The starting design was a 118-residue nanobody (VHH) that had no reliable predicted placement on its target, a PAS domain-containing protein from Desulfovibrionaceae. All structures and binding effects described here are computed estimates that only experiments could confirm.

Target sequence, possibly a single domain of the protein: MAHVQPEILESFKLMWNLYPSPVFLVHKDRDILATNKAAQGLGINAGIKCHSLCENQKVCPGCKANVSLKKNEGVRQLAFSSYSNMFMDGYWIPVDGVDDVYVHFGNDITEYVKPELLEGQK

Starting nanobody: ELQLVESGGGLVQAGGSLTVSCAASGFPVSTGVNGWSRQAPGKERELVAYIFFFGYTNYEDTVKGRFTISRDNAKNTLYLQMNSLKPEDTAMYYCARLRGWRKGPLYWGQGTQVTVSG

Predicted structure:
């Protein structure tokens, strides 16, 4: 299991614990290192691979973690997720000054998507 | 042509067990958030149990430990195993596909009646 300094875990909880949607602190190997309160309320805790949430053995389709880490930049992607059945406004954000670790979250924006765009996702 | 068809309801004595099934078509039960609601006469419909695409399950407090939600992805079917049934569990049981984790049902079936006597 990948490790990160306790200070980073505490900073993650300080900043994200009350964010109203699930947020994950993730290693490049896809180990979930920490989750916020919203994620914990859905039974998602540290110690699993993030791609277990999309029934994949290695990497979820459309995951931008490698792109984000290589660029050392936050990456945003809007996409329909067939696994969750939601149109997601997703983010991958490297932790500044910490190698191989990023914050990942997505907001369900399905209710704001025009119906014709949802039909096109069939 | 999204459809949810419940079956397996019936009359059972208090303390007994019953499993209801939900055959889904038009979408995989392995995706989204799917589950069971119930409505007793004169009461509001309430969520009973649900299962997320990643396998997380959640239960209404009064059924925890007695009811178990499961799915068979190959048969595209949801199940609700109900043990230690009480007269208070008497209700029409509906299979449902939810809009999301903070949203209500998107689709549901016609229901199957469970009646607990004694």
């Amino acid at each position: 299991m990948a490790h990160v300094q306790p200070e980073i875990l505490e900073s993650f909880k300080l900043m994200w614990n009350l964010y109203p949607s699930p947020v994950f602190l993730v290693h490049k190997d896809r180990d979930i290192l920490a989750t916020n309160k919203a994620a914990q309320g859905l039974g998602i805790n540290a110690g699993i691979k993030c791609h277990s949430l999309c029934e994949n053995q290695k990497v979820c389709p459309g995951c931008k973690a490698n792109v984000s880490l290589k660029k050392n930049e936050g990456v945003r992607q809007l996409a329909f997720s067939s696994y969750s059945n939601m149109f997601m406004d997703g983010y991958w954000i490297p932790v500044d000054g910490v190698d191989d670790v990023y914050v990942h979250f997505g907001n369900d924006i399905t209710e704001y998507v025009k119906p014709e765009l949802l039909e096109g996702q069939k | 042509e999204l459809q949810l068809v419940e079956s397996g309801g019936g009359l059972v004595q208090a303390g007994g067990s019953l499993t209801v099934s939900c055959a889904a078509s038009g979408f995989p039960v392995s995706t989204g958030v799917n589950g069971w609601s119930r409505q007793a006469p004169g009461k509001e419909r309430e969520l009973v149990a649900y299962i997320f695409f990643f396998g997380y399950t959640n239960y209404e407090d009064t059924v925890k430990g007695r009811f178990t939600i499961s799915r068979d992805n190959a048969k595209n079917t949801l199940y609700l195993q109900m043990n230690s049934l009480k007269p208070e569990d008497t209700a029409m049981y509906y299979c449902a596909r939810l809009r999301g984790w903070r949203k209500g049902p998107l689709y549901w079936g016609q229901g199957t009646q469970v009646t607990v006597s004694g």

Residues are numbered sequentially along each chain, not by an antibody scheme. Every change was made in the nanobody, and each design was built on and compared with the reference, the best design up to that point.

## Design 1: Phe53Trp and Phe54Tyr

Two neighbouring CDR2 phenylalanines were replaced, neither with contacts that could be assigned. The predicted interface after these changes was plausibly far more stable, and this design became the reference. Trp53 hydrogen-bonded to the backbone of target Leu53 and lay against target Tyr83, Ser84 and Met86. Tyr54 hydrogen-bonded to the backbone of target Leu42 and touched target Ile44 and Leu53. Both new rings carry a hydrogen-bond donor that phenylalanine lacks, which may have anchored the loop, though their contributions were not separated.

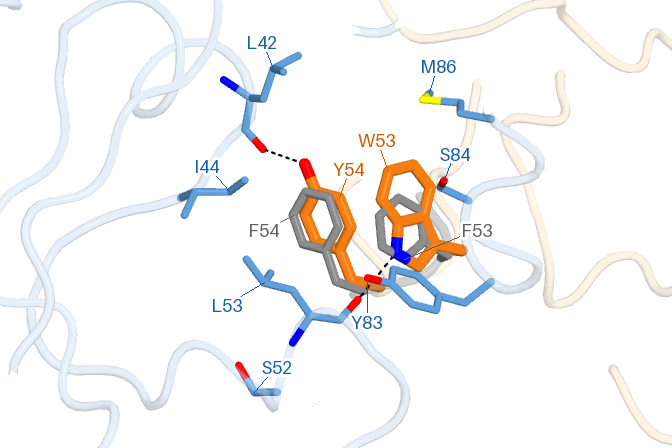
Phe53Trp and Phe54Tyr, with old side chains in gray, new ones in orange, and target residues including Leu42, Leu53 and Tyr83 in blue. These views use one predicted model apiece and draw its polar contacts as dashes; the description keeps to bonds found in a majority of the models.

## Design 2: Trp53Met

Methionine replaced the tryptophan that linked the target's Leu53 backbone with its Tyr83, Ser84 and Met86. Following this change, the modelled complex was far less stable, and the reference stood. The nanobody no longer had a dependable placement, suggesting that a flexible hydrophobic chain could not substitute for the indole ring.

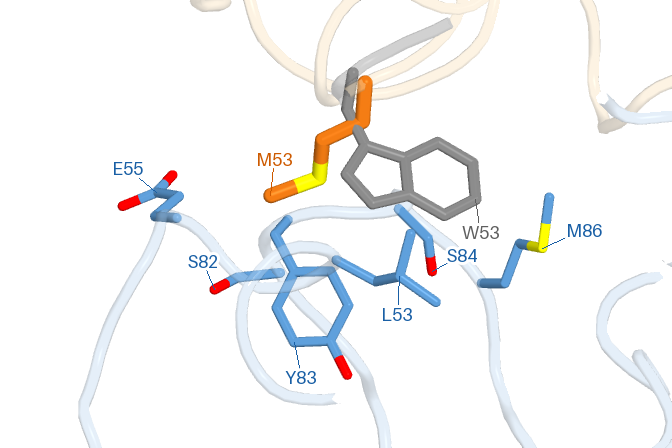
Trp53Met laid onto the reference pose, near target Leu53, Tyr83 and Met86.

## Design 3: Tyr56Leu and Leu106Ser

In CDR2, Tyr56 had hydrogen-bonded to the target's Gly41 backbone and rested on its Leu42 and Gly43, while CDR3 Leu106 grazed target Asn85. Per the model, the pair probably impaired recognition, and it was not kept. Leu56 retained the packing without the hydrogen bond, Ser106 made no lasting contact, and binder Arg99 reached target Thr110. Either change could have caused the decline.

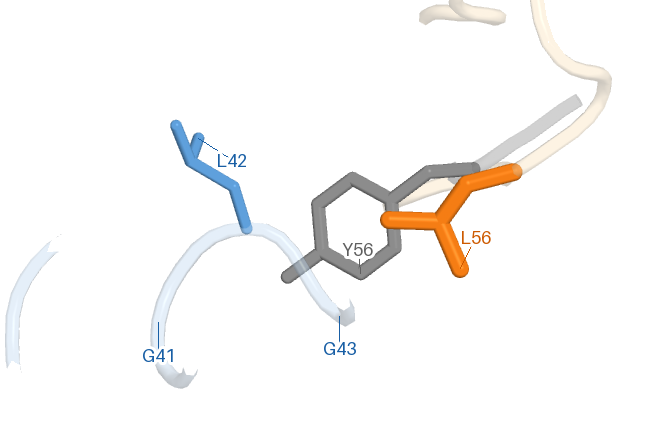
Tyr56Leu beside target Gly41, Leu42 and Gly43.

## Design 4: Trp53Asn

Asparagine took the place of the indole that met target Leu53, Tyr83, Ser84 and Met86. The computed interface was plausibly much less stable, so Trp53 stayed. No trustworthy pose emerged. Asparagine can donate a hydrogen bond, so a donor without a broad ring was apparently insufficient.

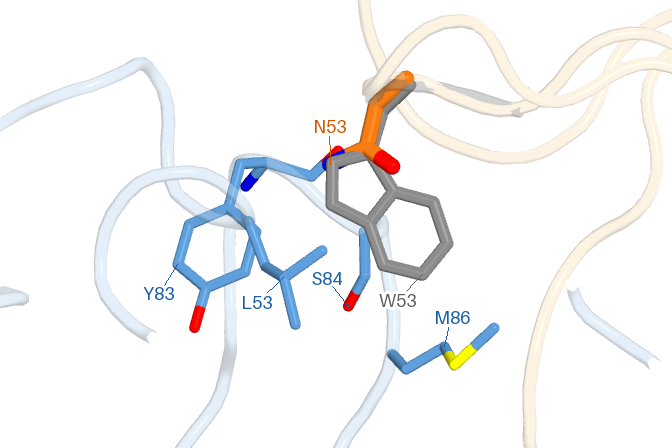
Trp53Asn laid onto the reference pose, among target Leu53, Tyr83, Ser84 and Met86.

## Design 5: Trp53Asn and Arg102Val

The same change at the tryptophan facing target Leu53 and Tyr83 was paired with replacement of CDR3 Arg102, which brushed target Pro20. Following both, the predicted complex was far less stable, and neither was retained. The binding position was again uncertain. Losing Trp53 was probably explanation enough, and Val102 did not compensate.

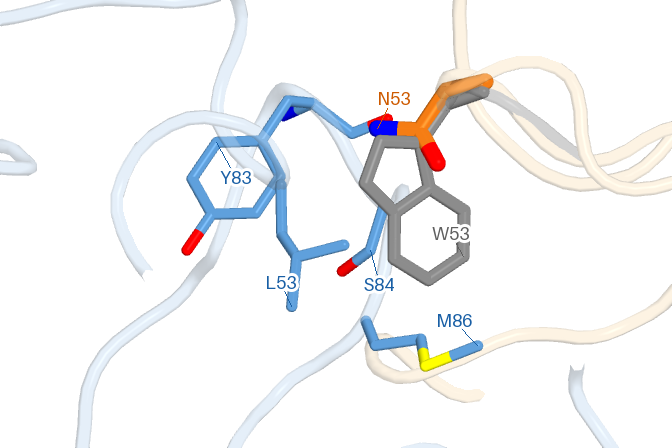
Trp53Asn from this pair, overlaid on the reference pose with target Leu53, Tyr83, Ser84 and Met86.

## Design 6: Arg102Thr

Arg102, in slight contact with target Pro20, was changed on its own to threonine. Per the model, this probably enhanced recognition, and the design became the reference. Thr102 had no persistent target contact, so the contacts did not explain the gain. Removing a long, charged side chain may have helped CDR3 settle.

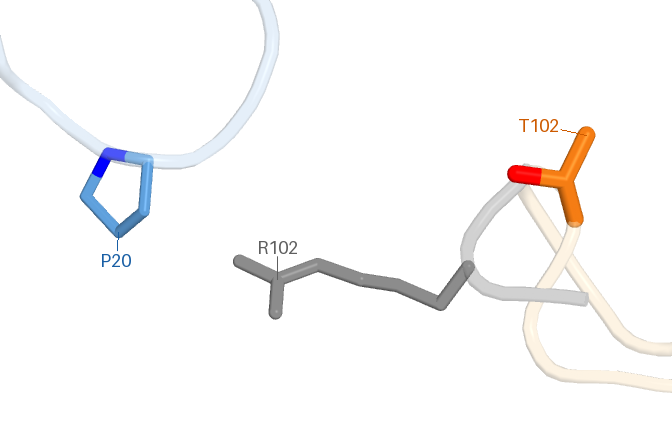
Arg102Thr near target Pro20.

## Design 7: Tyr54Trp and Tyr56Phe

Tyr54 had bonded to the target's Leu42 backbone and touched its Ile44 and Leu53, while Tyr56 in this reference simply rested on target Leu42 and Gly43. The modelled interface after these changes was plausibly less stable, and the reference held. Trp54 lay against the same residues without the hydrogen bond, and Phe56 kept its predecessor's contacts. The missing bond was a possible cause, though neither change was isolated.

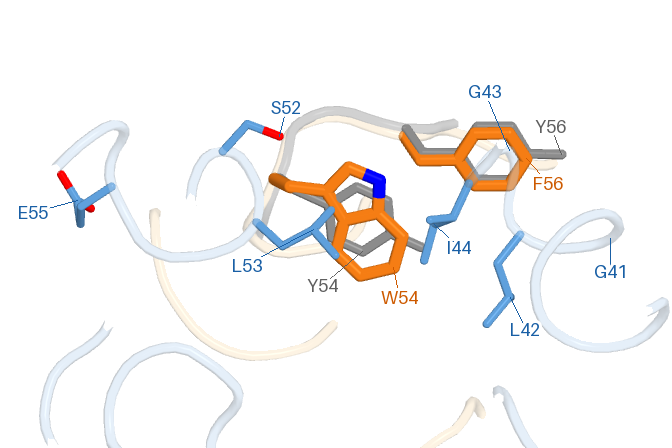
Tyr54Trp and Tyr56Phe with target Leu42, Gly43, Ile44 and Leu53.

## Design 8: Gly104Arg

Arginine replaced CDR3 Gly104, which had no regular contact with the target. Following the change, the predicted complex was about equally stable, and glycine was retained. Arg104 skimmed target Glu111, binder Arg99 formed a salt bridge with target Asp108, and binder Trp101 met target Ile44. These added contacts brought no clear net benefit.

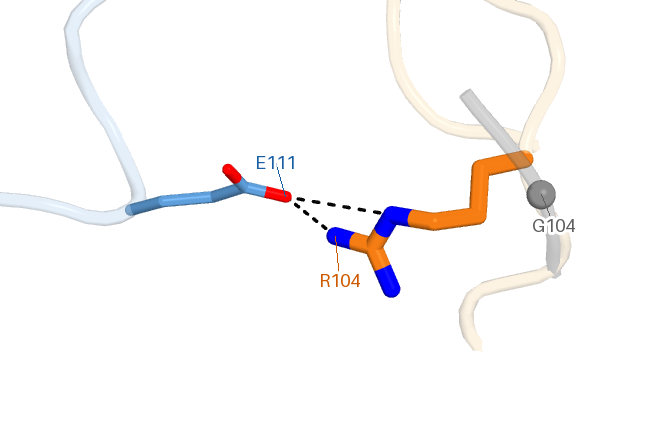
Gly104Arg near target Glu111.

## Design 9: Tyr107Arg

CDR3 Tyr107, which did not consistently touch the target, became arginine. Per the model, this probably left recognition intact, and the reference was unchanged. Arg107 also stayed clear of the target, which likely explained why such different chemistry was tolerated.

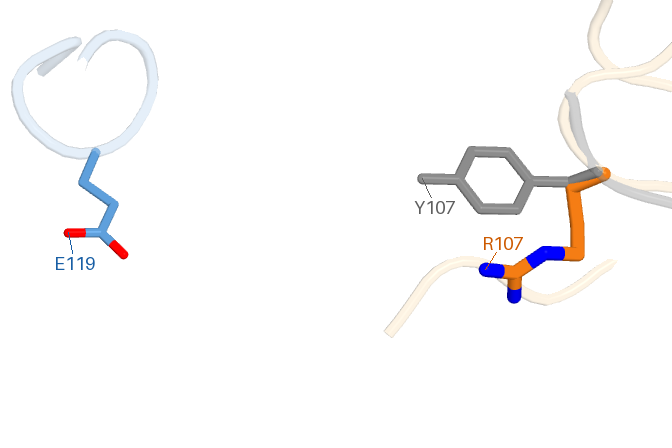
Tyr107Arg shown with target Glu119.

## Design 10: Phe52Val and Tyr56Phe

Both original CDR2 rings had leaned on target Leu42, with Tyr56 also covering target Gly43. The computed interface after these changes was plausibly more stable, and both were carried into a new reference. Val52 only grazed target Leu42, while Phe56 preserved the earlier packing. In CDR3, Arg99 gained a salt bridge with target Glu111, and Trp101 gained contact with target Ser21 and Met88. Less bulk in CDR2 may have let CDR3 seat more closely, but the credit belonged to the pair.

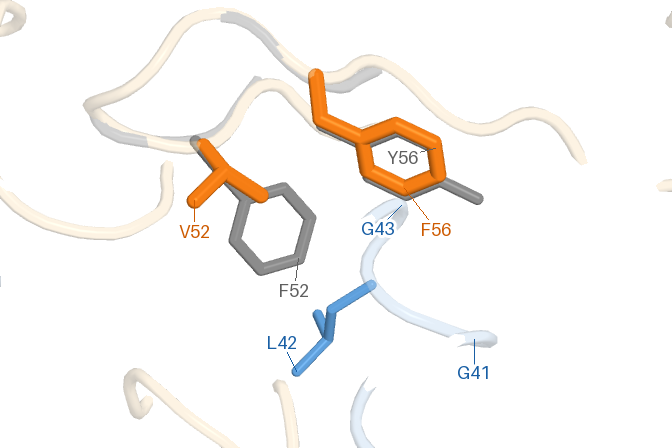
Phe52Val and Tyr56Phe beside target Gly41, Leu42 and Gly43.

## Design 11: Tyr54Ala and Phe56Ile

Aliphatic residues replaced Tyr54, which engaged target Leu42, Ile44 and Leu53, and Phe56, which covered target Leu42 and Gly43. Following this, the modelled complex was far less stable, and both rings stayed. Ala54 reached only target Leu53, and Ile56 only target Gly43. A new hydrogen bond from binder Tyr50 to the target's Gly41 backbone apparently could not offset the lost packing and the lost bond from Tyr54.

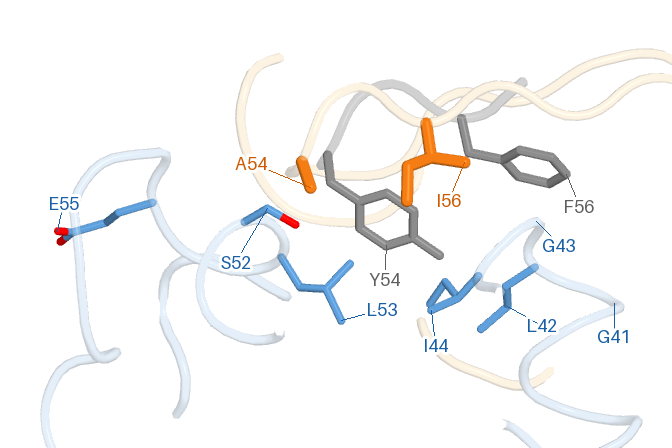
Tyr54Ala and Phe56Ile with target Leu42, Gly43, Ile44 and Leu53.

## Design 12: Tyr50Ser

CDR2 Tyr50, lightly touching target Gly41 and Leu42, was shortened to serine. Per the model, this probably impaired recognition, and it was dropped. Ser50 lost touch with the target, and binder Trp101 lost both its packing against target Ser21 and Met88 and its hydrogen bond to the target's Gly106 backbone. Tyr50 may therefore have helped position CDR3 despite contributing little direct contact.

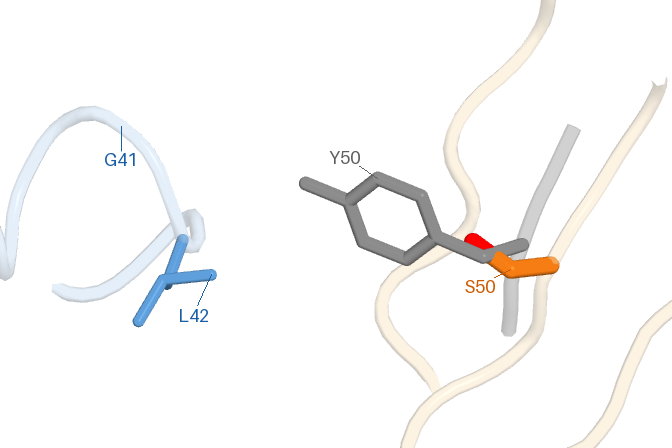
Tyr50Ser near target Gly41 and Leu42.

## Design 13: Phe56Tyr and Gly104Arg

Phe56 had rested on target Leu42 and Gly43, whereas Gly104 had no stable partner. The predicted interface after these changes was plausibly less stable, and the reference remained. Tyr56 kept the packing and added a hydrogen bond to the target's Gly41 backbone, while Arg104 made no lasting contact. Gly104Arg had been neutral on an earlier reference, so the hydroxyl was the likelier cause, perhaps because its bond did not repay the cost of shedding water.

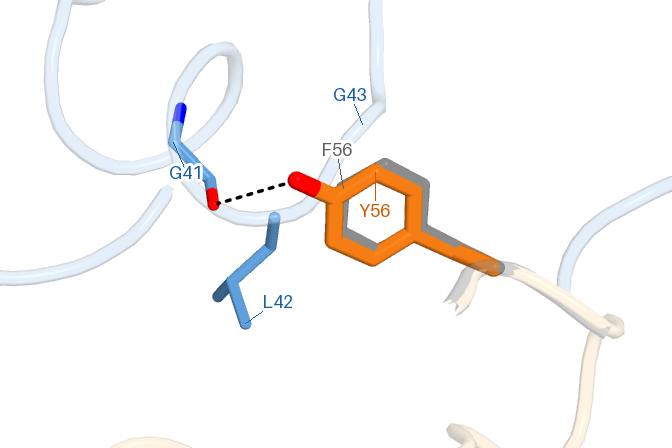
Phe56Tyr beside target Gly41, Leu42 and Gly43.

## Design 14: Thr31Val and Gly100Arg

CDR1 Thr31 had lain against target Tyr83, and CDR3 Gly100 had skimmed target Leu42, Met86 and Asp108. Following their replacement, the computed complex was much less stable, and the design was set aside. It could not be placed with confidence. Arginine may have crowded a spot where glycine allowed a close approach, although loss of the threonine hydroxyl could also have mattered.

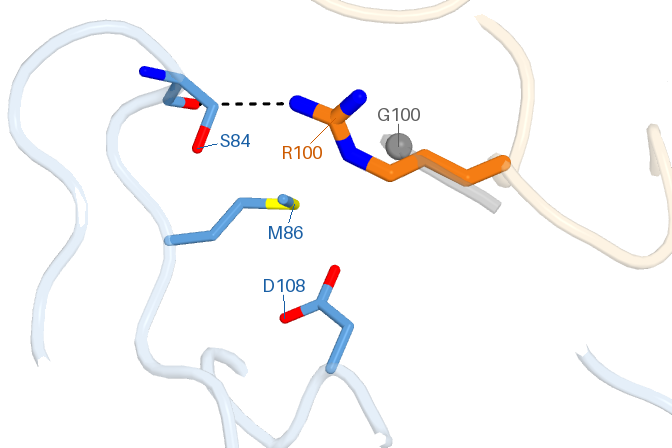
Gly100Arg with target Ser84, Met86 and Asp108.

## Design 15: Gly32Tyr and Asn58Tyr

Tyrosines replaced CDR1 Gly32, whose backbone hydrogen-bonded to that of target Tyr83, and CDR2 Asn58, which brushed target Gly41. Per the model, the pair probably impaired recognition severely, and it was not kept. No well-defined arrangement remained. A large ring at position 32 might have held the backbones apart, but its effect was not separated from that of Tyr58.

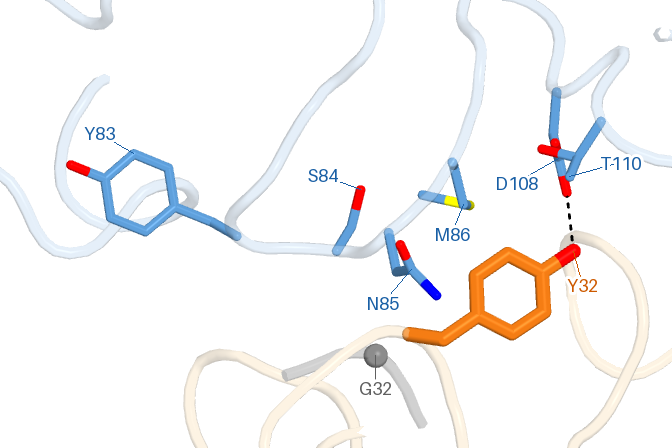
Gly32Tyr near target Tyr83, Ser84, Asn85 and Met86.

## Design 16: Phe56Gln and Gly100Tyr

Phe56 had covered target Leu42 and Gly43, and Gly100 had sat just within reach of target Leu42, Met86 and Asp108. The modelled interface after these changes was plausibly far less stable, leaving the reference in place. The nanobody's orientation was unresolved. A polar amide over the target's leucine, added bulk at position 100, or both could have been responsible.

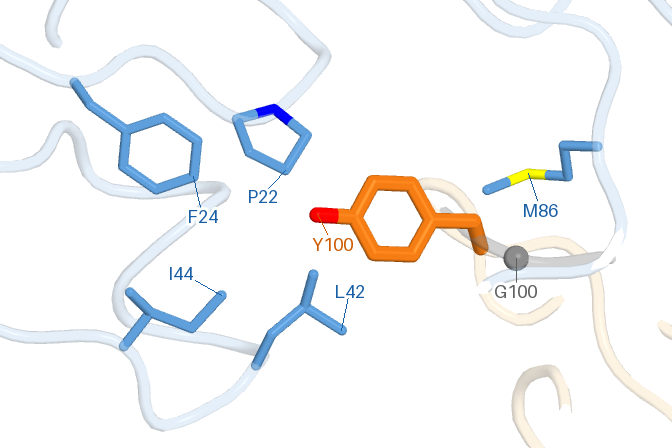
Gly100Tyr among target Pro22, Phe24, Leu42, Ile44 and Met86.

## Design 17: Tyr54Lys and Arg97Ser

Tyr54 had bonded to the target's Leu42 backbone while touching its Ile44 and Leu53, and CDR3 Arg97 had leaned on target Asn85. Following these changes, the predicted complex was far less stable, and neither went forward. No convincing pose was obtained. Lysine seemed a poor match for the hydrophobic patch, though the loss of Arg97 may have contributed.

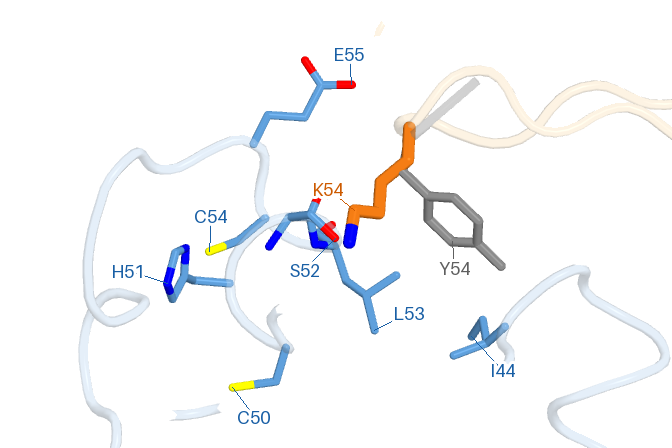
Tyr54Lys laid onto the reference pose, near target Ile44, Ser52 and Leu53.

## Design 18: Trp53Arg

Arginine replaced the tryptophan spanning target Leu53, Tyr83, Ser84 and Met86. Per the model, this probably impaired recognition greatly, and Trp53 was retained. As with methionine and asparagine, the placement became unreliable. Arginine offers length and hydrogen-bond donors, so the site appeared to need a broad, uncharged aromatic surface as well.

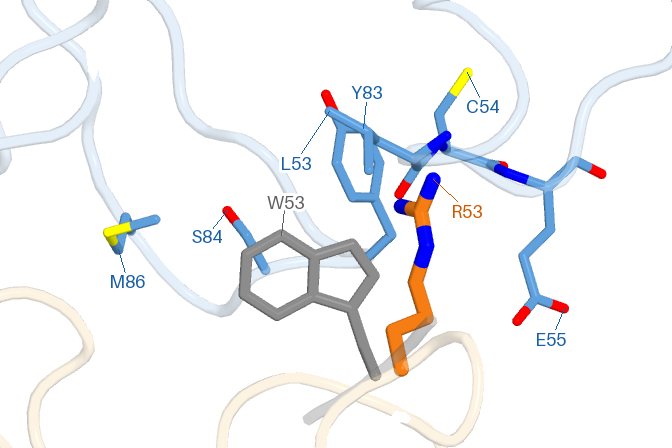
Trp53Arg laid onto the reference pose, near target Leu53, Glu55, Tyr83 and Met86.

## Design 19: Thr31His and Tyr54Val

Thr31 had touched target Tyr83, and Tyr54 had engaged target Leu42, Ile44 and Leu53. The computed interface after these changes was plausibly much less stable, and the reference stood. His31 met target Ser82 and Tyr83, while Val54 met target Leu53 and Tyr83. The backbone of binder Trp53 gained a hydrogen bond to target Tyr83, and binder Phe56 reached target Ile44. These contacts may have been poor substitutes for the ring and hydroxyl of Tyr54, although His31 could have shared the blame.

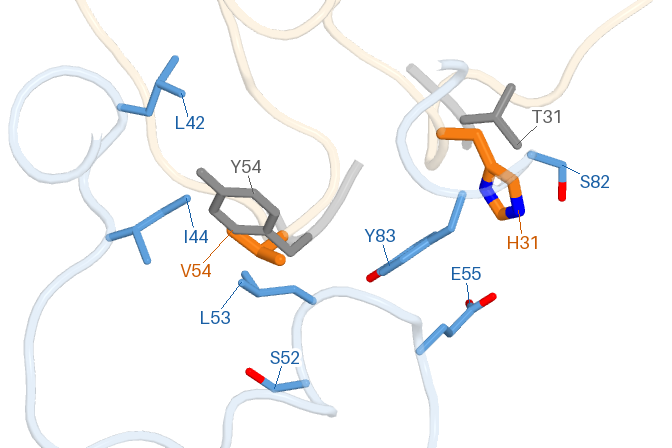
Thr31His and Tyr54Val with target Leu42, Ile44, Leu53, Ser82 and Tyr83.

## The best design and what the target favors

Design 10 was the best overall, with predicted binding far better than that of the start. It carried Phe52Val, Phe53Trp, Phe54Tyr, Tyr56Phe and Arg102Thr, and its interface was modelled with confidence.

Final nanobody: ELQLVESGGGLVQAGGSLTVSCAASGFPVSTGVNGWSRQAPGKERELVAYIVWYGFTNYEDTVKGRFTISRDNAKNTLYLQMNSLKPEDTAMYYCARLRGWTKGPLYWGQGTQVTVSG

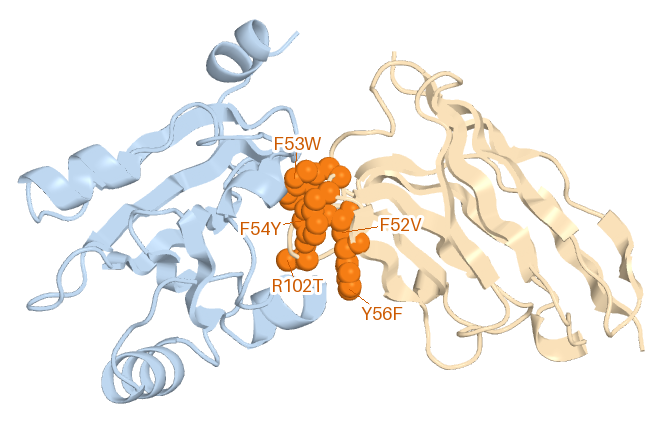
The whole final complex, with the target in pale blue, the nanobody in pale orange, and side chains that differ from the start as orange spheres.

The predictions favored CDR2 aromatics that covered hydrophobic target surface while hydrogen-bonding to its backbone. Binder Trp53 was the clearest case, bonding to target Leu53 and lying against target Tyr83, Ser84 and Met86. Methionine, asparagine and arginine each fared far worse there. Binder Tyr54 played a similar part at target Leu42, Ile44 and Leu53, and every design that replaced it declined, although each carried a second change. At binder position 56, the predictions leaned toward phenylalanine over target Leu42 and Gly43, alongside a small valine at 52.

CDR3 supplied another broad contact through Trp101, which bonded to the target's Gly106 backbone and nestled among its Ser21, Pro22, Leu42, Met86 and Met88. Binder Arg99 paired with target Glu111, binder Arg97 touched target Asn85, and binder Lys103 touched target Leu42. None of these was varied alone, so their roles rested on the modelled structure. In CDR1, Thr31 and the Gly32 backbone held target Tyr83.

Elsewhere in the nanobody, the predictions favored keeping Tyr50 as a likely support for CDR3 and using threonine rather than arginine at 102. They argued against bulky replacements for Gly32 and Gly100, on the evidence of paired changes, and showed no benefit from arginine at 104 or 107. Extra contacts were an unreliable guide, since several designs gained them without any improvement in predicted binding.